The target is an MSMEG_0570 family protein from Prosthecobacter, or possibly one domain of it. The binding site combines its N-terminus (Met1 to His5), Tyr19 and Pro21 with a stretch of helix and loop from Val55 to Glu72. The binder is a nanobody of 120 residues, numbered sequentially rather than by an antibody scheme.

Target sequence: MPAVHYTVELPDGTRRQCYSPSTVIHDHFKKGEVMPMKDFITRSRTALNAASERVRQRFGFACSSAMDQLSEIEGWGRSYPADQTVRIISL

Starting nanobody: DVQLVESGGGLVQPGGSLRLSCAASGDTSSIIDMGWYRQAPGKQRELVATISKRGYPIYADSVKGRFTISRDNAKNTVYLQMNSLRPEDTAVYYCNALTYSEDEEIYIYWGQGTLVTVSS

Backbone model:
């Protein structure tokens, strides 16, 4: 079960590398996609919880790094207006 | 490969404290999460706590408020501070590490375990 690193661009042009412990992230985002910050957070929560659950089911391991990534993304919701856009740079 | 060596187990009275340590060696750059699981005789191995490279913890409900996981990335070492110990905490405690690379599957390495006995 390969892990995935992906890169996003925040509304101010800042690029951040993100982590998912599972390829399930490809079901939730596409390269080049643009979305409001609030949608990025909602979809990220769904995707990272699903990825963490796959690791738990396969290995019995609670994925702290997946929840750490989600916590960071949720923090961006407090730093950037909900209606400004996030772009998926690579995935 | 990653090798994990636990230490700090022992016999303690209820209400006491112990601190477990687990040092990782080998391909430590591949480590993402580290953690502690435990197994009591006749029971399945269960989560105690895990921690990310940046320090984000997950705890089992049964240990929240009593146990604290921490990690020293410079030493590749994870710790478990166990306070207010109870007889039901008696188990072999196993350290583990979640690893990966872009071209490899997720892999979990386990230590040999350290025994914690809590008895009156």

All structures and binding effects here come from computation, not measurement. Each step mutates the best binder so far, called the parent, and is compared with it.

What are Ile32 to Gln and Arg54 to Tyr likely to do to binding? In CDR1, Ile32 rests against target Tyr19. In CDR2, Arg54 forms salt bridges with target Asp68 and Glu72.

Prediction: Likely diminish it greatly. Gln32 only grazes target Tyr19 and Ser65, and Tyr54 hardly reaches Asp68. The lost charge pairing is a plausible cause, though either mutation could contribute.

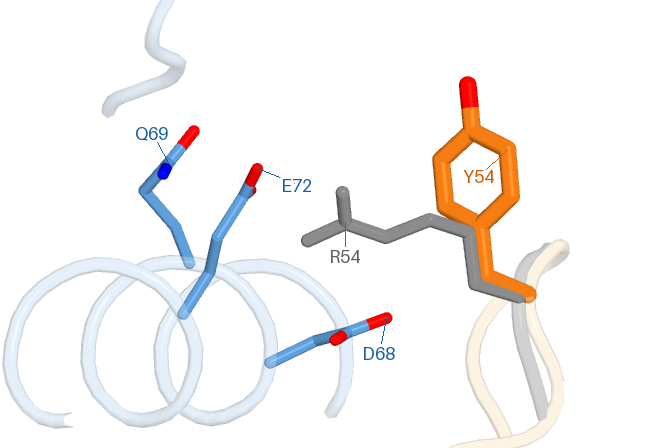
Arg54 to Tyr near target Asp68, Gln69 and Glu72, with the old side chain gray, the new one orange and target residues blue. Only one of the repeated predictions is pictured each time, with dashes for its possible hydrogen bonds; only those that persist from model to model count as bonds in the text.

Is a variant with Tyr100 to Pro and Glu102 to Ile, both in CDR3, predicted to bind more tightly or more loosely than the parent? Tyr100 lies against target His5, while Glu102 has no lasting contact.

Prediction: More loosely. Pro100 makes no stable contact, Ile102 just brushes target Pro2, and binder Asp33 and Thr50 slip off target Phe61. Proline may distort the loop, but the two mutations are not separated.

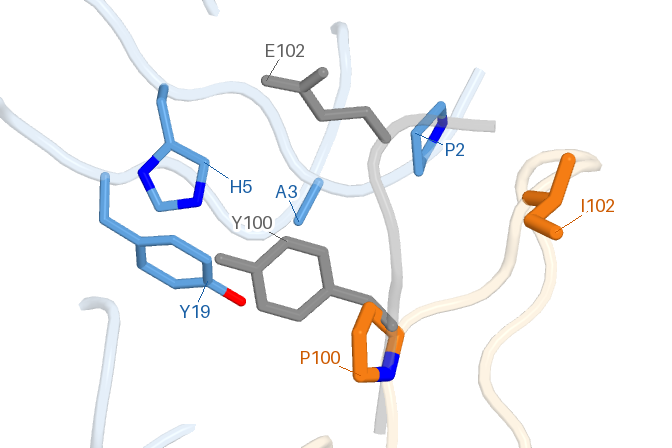
Tyr100 to Pro and Glu102 to Ile, with target Pro2, Ala3, His5 and Tyr19.

Is the interaction likely to be reinforced by Tyr56 to Phe? This CDR2 ring lies on target Met67, Asp68 and Ser71, and its backbone hydrogen-bonds to Ser64.

Prediction: No, likely left as is. Phe56 keeps all these contacts, suggesting that the hydroxyl adds little. The parent keeps Tyr56.

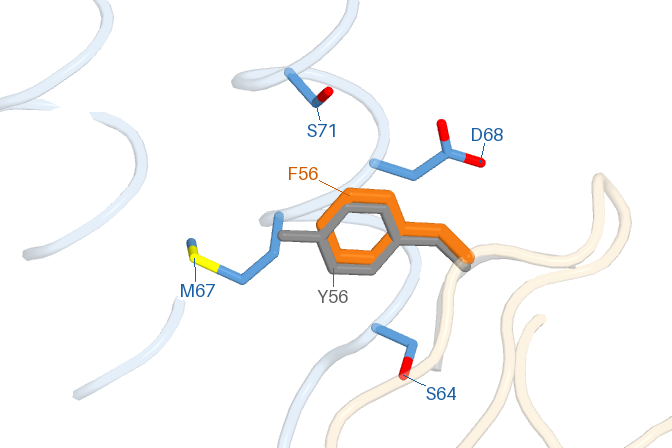
Tyr56 to Phe, with target Ser64, Met67, Asp68 and Ser71.

What is the expected affinity change for Glu105 to Asp? In CDR3, Glu105 hydrogen-bonds to the backbone of target Met1 and packs against Met1 and Pro2.

Prediction: A decrease. Asp105 retains the hydrogen bond but loses the packing. The charge is the same, so glutamate's extra methylene probably matters for reach.

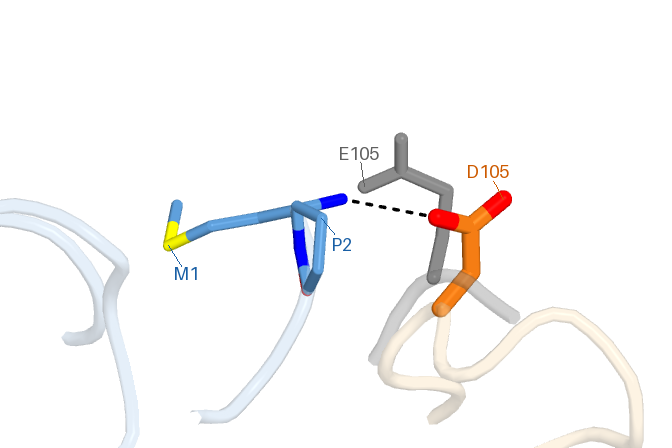
Glu105 to Asp, with target Met1 and Pro2.

Is Arg54 to Met a help, a hindrance, or neither? This time the arginine that pairs with target Asp68 and Glu72 changes alone.

Prediction: A large hindrance. Met54 is long and flexible but uncharged, and only skims Asp68. Both salt bridges vanish, as with tyrosine, so this acidic patch appears to need a positive partner.

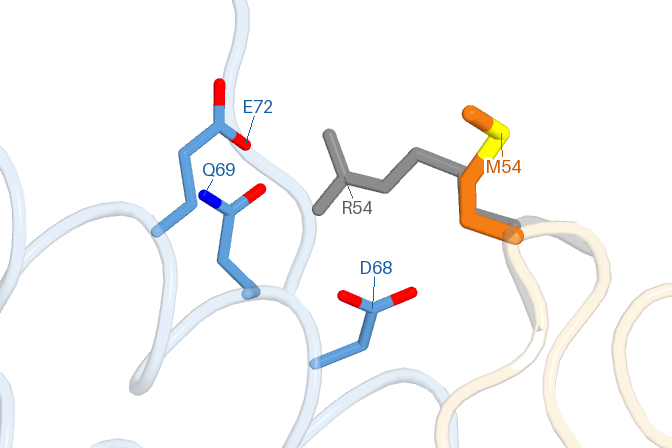
Arg54 to Met, with target Asp68, Gln69 and Glu72.

What are Tyr56 to Val and Asn96 to Leu likely to do to binding? Tyr56 covers target Met67, Asp68 and Ser71, and Asn96 in CDR3 touches target Phe61.

Prediction: Likely diminish it sharply. The complex cannot be modelled with confidence, so the new contacts are unknown. Valine may be too short to replace the ring, or leucine may fit poorly beside Phe61.

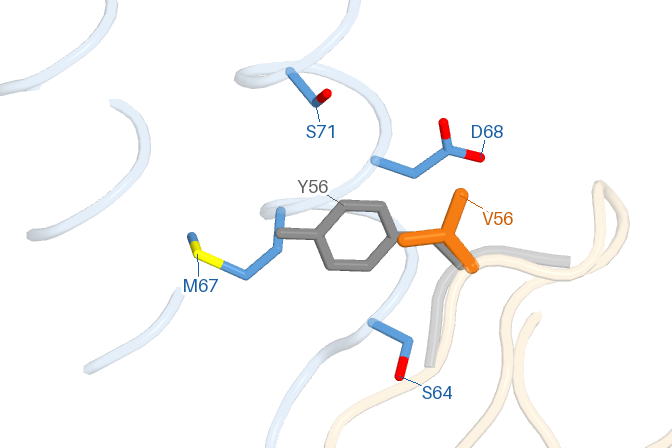
Tyr56 to Val, with target Ser64, Met67, Asp68 and Ser71.

Is the Asp33 to Ser variant expected to bind more tightly or more loosely? In CDR1, Asp33 packs against target Phe61, Ser64 and Ser65, and hydrogen-bonds to both serine backbones and the Ser65 side chain.

Prediction: Much more loosely. Ser33 makes none of those bonds, and binder Leu47 and Thr50 lose contacts with target Ala62. A carboxylate can accept several hydrogen bonds at once, which probably anchors this part of the interface.

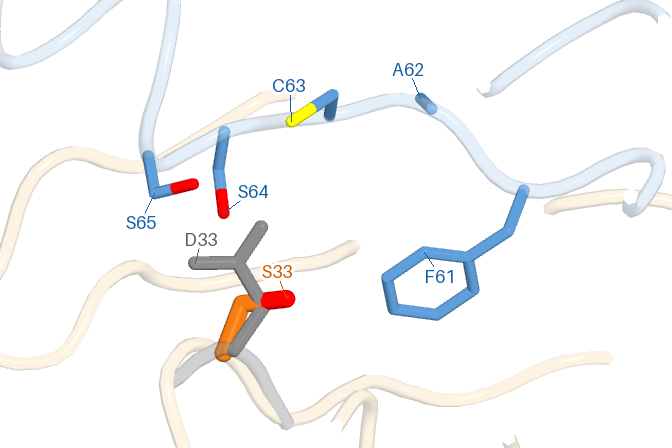
Asp33 to Ser, with target Phe61 through Ser65.

Is the interaction likely to be reinforced by Leu98 to Glu with Ile108 to Leu? Both CDR3 residues lie against target Phe61, and Ile108 also meets Phe59.

Prediction: No, likely undermined. Glu98 hydrogen-bonds to target Tyr19 but leaves Phe61, and Leu108 keeps only Phe61. The new polar contact may not repay the lost hydrophobic packing.

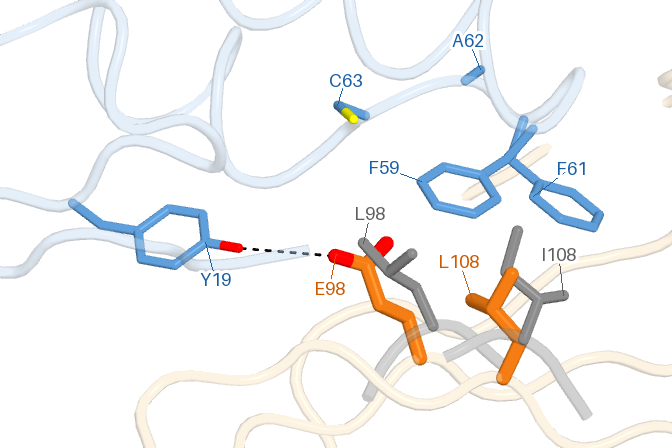
Leu98 to Glu and Ile108 to Leu, with target Tyr19, Phe59 and Phe61 through Cys63.

What is the expected affinity change for Tyr56 to Ile with Ile106 to Val? Tyr56 lies along the target helix at Met67. In CDR3, Ile106 touches target Pro21 and Phe59 and pairs backbone to backbone with Met1.

Prediction: A large decrease. The modelled arrangement is too uncertain to read contacts from. Both side chains shrink, so lost packing is plausible at either position.

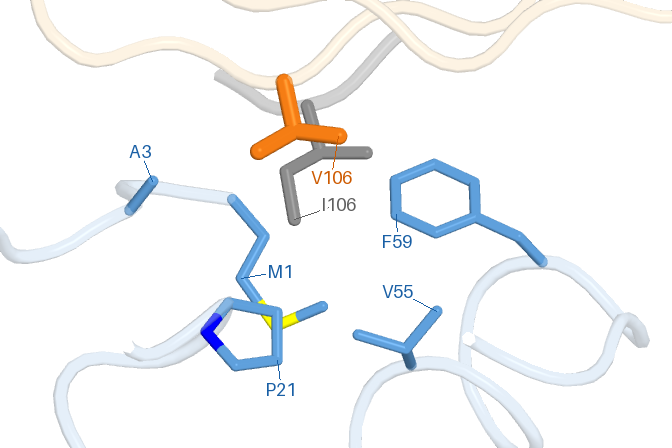
Ile106 to Val, with target Met1, Ala3, Pro21, Val55 and Phe59.

Is Tyr100 to Leu a help, a hindrance, or neither? The tyrosine's partner is target His5.

Prediction: A help, and this variant becomes the parent. Leu100 settles against target Ala3, which binder Ile106 now reaches too. A smaller side chain that leaves the backbone freer than proline does may let CDR3 sit better.

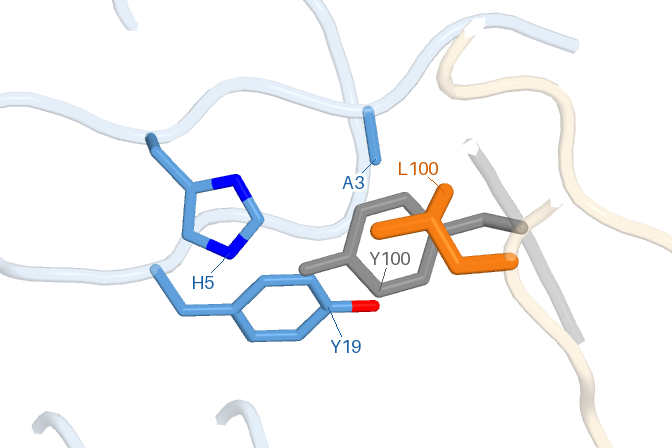
Tyr100 to Leu, with target Ala3, His5 and Tyr19.

What is Ile108 to Lys likely to do to binding? Ile108 sits against the rings of target Phe59 and Phe61.

Prediction: Likely diminish it greatly. Lys108 still touches both and adds a hydrogen bond to the Phe59 backbone, while binder Asp33 loses Phe61. Placing a charge in this hydrophobic patch probably costs more than the bond returns.

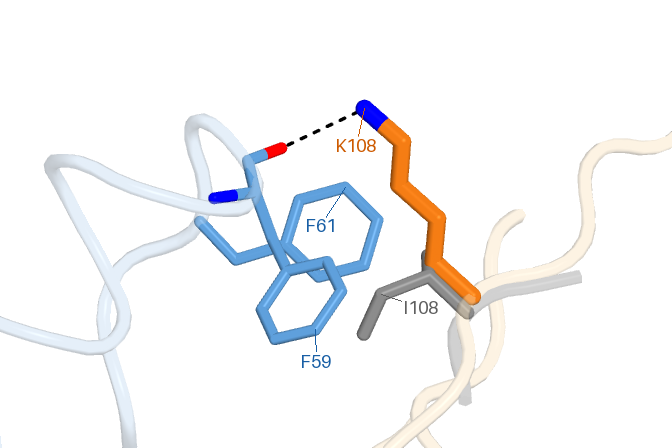
Ile108 to Lys, with target Phe59 and Phe61.

Is a variant with Leu98 to Val and Ile106 to Val predicted to bind more tightly or more loosely? Leu98 touches target Phe61, and in this parent Ile106 packs against target Ala3 and Pro21.

Prediction: Far more loosely. Val98 has no consistent contact, and Val106 holds only Met1. Binder Asp33 and Thr50 also lose Phe61. One or both valines seem too short to fill the space.

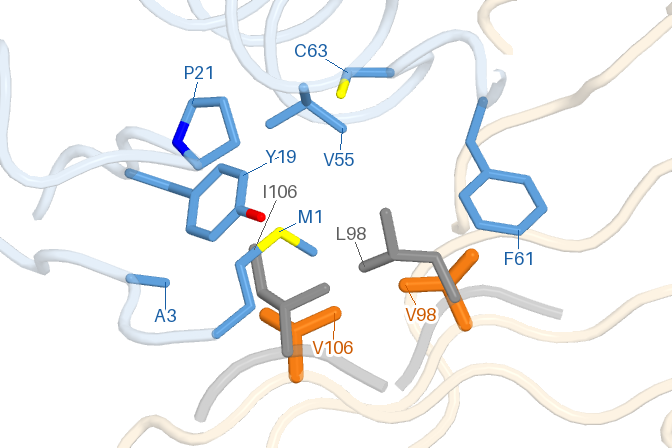
Leu98 to Val and Ile106 to Val, with target residues including Met1, Ala3, Pro21 and Phe61.

Is the interaction likely to be reinforced by Tyr56 to Met with Glu105 to Val? Tyr56 covers target Met67, Asp68 and Ser71, while Glu105 hydrogen-bonds to the target Met1 backbone and touches Pro2.

Prediction: No, likely badly undermined. Met56 keeps the ring's partners. Val105 packs against Met1 but gives up the hydrogen bond and Pro2. That loss may be responsible, though methionine could also fit less snugly than a flat ring.

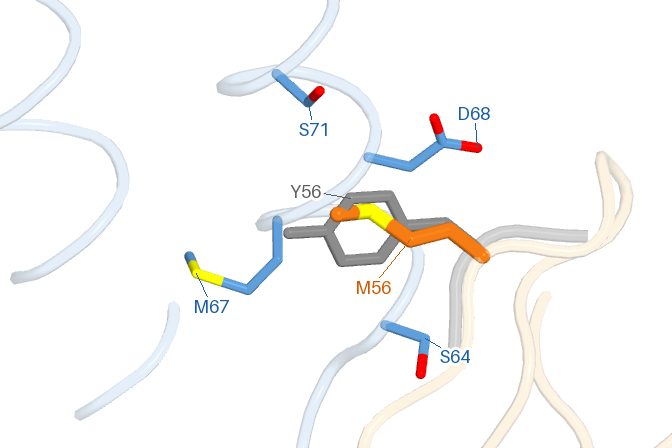
Tyr56 to Met, with target Ser64, Met67, Asp68 and Ser71.

What is the expected affinity change for Ile32 to Asn with Ile106 to Leu? Ile32 leans on target Tyr19, and Ile106 on target Ala3 and Pro21.

Prediction: An increase, and both mutations pass into the parent. Asn32 hydrogen-bonds to Tyr19. Leu106 keeps the backbone bond to target Met1 and packs against Met1, Ala3, Pro21 and Phe59, although binder Leu100 loses its hold on Ala3. The new bond, the broader packing or both could explain the gain.

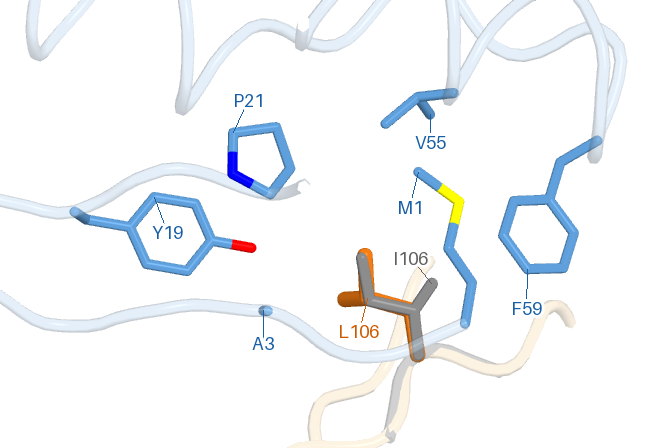
Ile106 to Leu, with target Met1, Ala3, Tyr19, Pro21, Val55 and Phe59.

Is Asn32 to His with Glu104 to His a help, a hindrance, or neither? Asn32 bonds to target Tyr19. In CDR3, Glu104 now hydrogen-bonds to target His5 and pairs backbone to backbone with Ala3.

Prediction: Neither, really, so the parent stands. His32 packs against Tyr19 and bonds to target Ser65, while His104 keeps only the backbone pairing. The changes may be minor or may cancel.

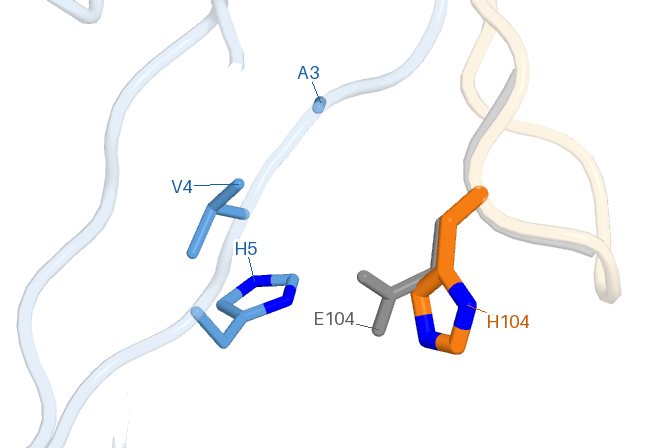
Glu104 to His, with target Ala3, Val4 and His5.

What are Leu100 to Glu and Ile108 to Leu likely to do to binding? Leu100 now only grazes target Ala3, His5 and Tyr19, while Ile108 meets target Phe59 and Phe61.

Prediction: Likely enhance it, and both are carried forward. Glu100 packs against His5 and hydrogen-bonds to it, and Leu108 keeps both phenylalanines. Giving the histidine a polar partner is a plausible reason, but neither mutation is tested alone.

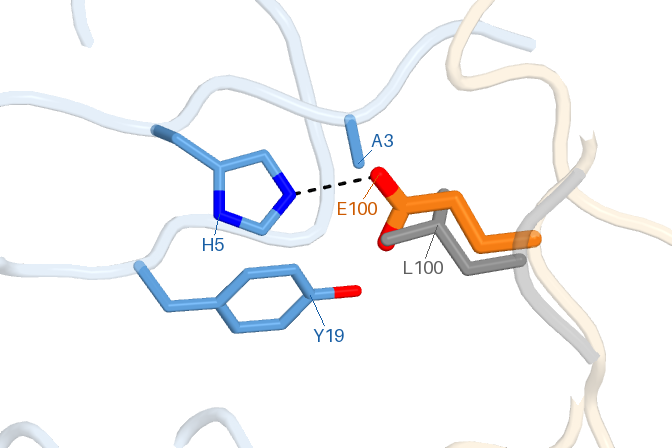
Leu100 to Glu, with target Ala3, His5 and Tyr19.

Is the Ser52 to Val variant expected to bind more tightly or more loosely? In CDR2, Ser52 nestles against target Ser64, Ser65 and Asp68, hydrogen-bonding to Asp68.

Prediction: More loosely. Val52 keeps the packing and gains a backbone bond to Ser64, but has no hydroxyl for Asp68. Binder Thr50 loses its bonds to Ser64, and Arg54 its salt bridge to target Glu72. A branched, nonpolar group seems to disturb this polar network.

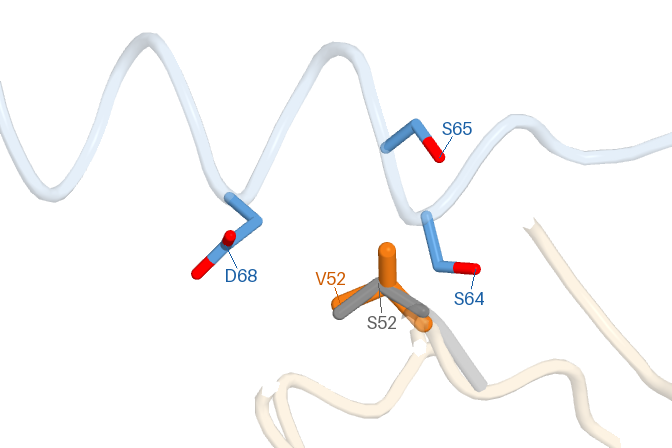
Ser52 to Val, with target Ser64, Ser65 and Asp68.

Is the interaction likely to be reinforced by Glu104 to Trp with Leu108 to His? Glu104 touches target His5 and pairs with the Ala3 backbone, while Leu108 rests on target Phe59 and Phe61.

Prediction: No, likely severely undermined. Both new residues keep those partners, so their own contacts do not explain the drop. Binder framework residues Tyr37 and Leu47 lose contacts with target Ala62. Polar histidine may suit the phenylalanines poorly, as lysine seems to, but tryptophan's bulk could also matter.

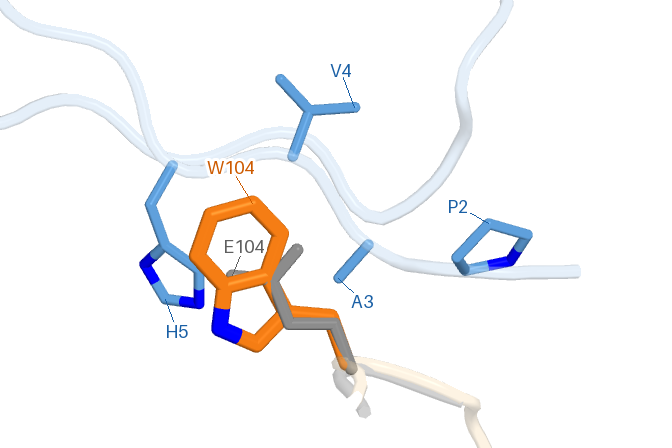
Glu104 to Trp, with target Pro2 through His5.

What is the expected affinity change for Tyr56 to Phe with Leu98 to Met? Tyr56 lies on target Met67, Asp68 and Ser71, and Leu98 now touches target Phe59 and Phe61.

Prediction: None to speak of, and the parent is retained. Both replacements keep the same partners, probably because they preserve an aromatic ring and a hydrophobic side chain of enough length.

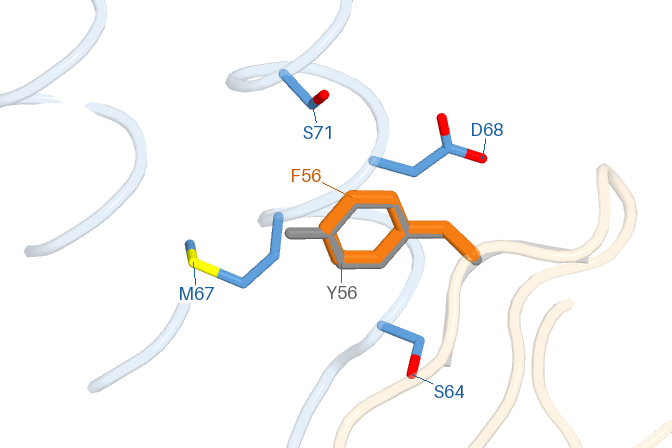
Tyr56 to Phe, with target Ser64, Met67, Asp68 and Ser71.

The best design overall carries Ile32 to Asn, Tyr100 to Glu (by way of Leu), Ile106 to Leu and Ile108 to Leu. It is predicted to bind far better than the start, and its interface is modelled with confidence.

Final nanobody: DVQLVESGGGLVQPGGSLRLSCAASGDTSSINDMGWYRQAPGKQRELVATISKRGYPIYADSVKGRFTISRDNAKNTVYLQMNSLRPEDTAVYYCNALTESEDEELYLYWGQGTLVTVSS

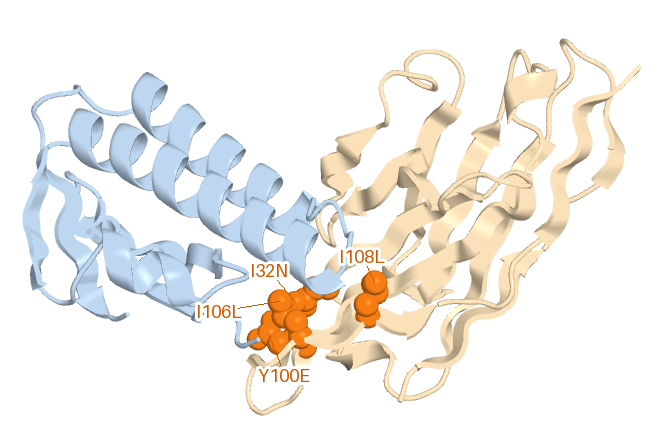
The final complex, with the target pale blue, the binder pale orange and side chains that differ from the start as orange spheres.

Along the target's Ser64 to Glu72 stretch, the predictions favor specific polar partners on the binder: Asp33 for Ser65, a small hydroxyl at 52 for Asp68, and Arg54 for Asp68 and Glu72. Position 56 does best with an aromatic ring, either Tyr or Phe. Binder Tyr37 and Thr50, never varied, add hydrogen bonds to the target's Gly60 to Ser64 segment.

Around target Phe59, Phe61 and Pro21, the predictions favor full-sized hydrophobic side chains: Leu or Met at binder position 98, Leu at 106, and Leu or Ile at 108. Nearer the target's N-terminus, they favor Glu105 reaching Met1 and Pro2, with Glu100 facing His5 and Asn32 facing Tyr19, though those last two were introduced only alongside other mutations.

The predictions argue against removing the charge at binder position 33 or 54, shortening Glu105, or putting charged or polar groups at 98 or 108. Variants with valine at 52, 56, 98, 105 or 106, or proline at 100, also fare worse, although most of those carry a second mutation.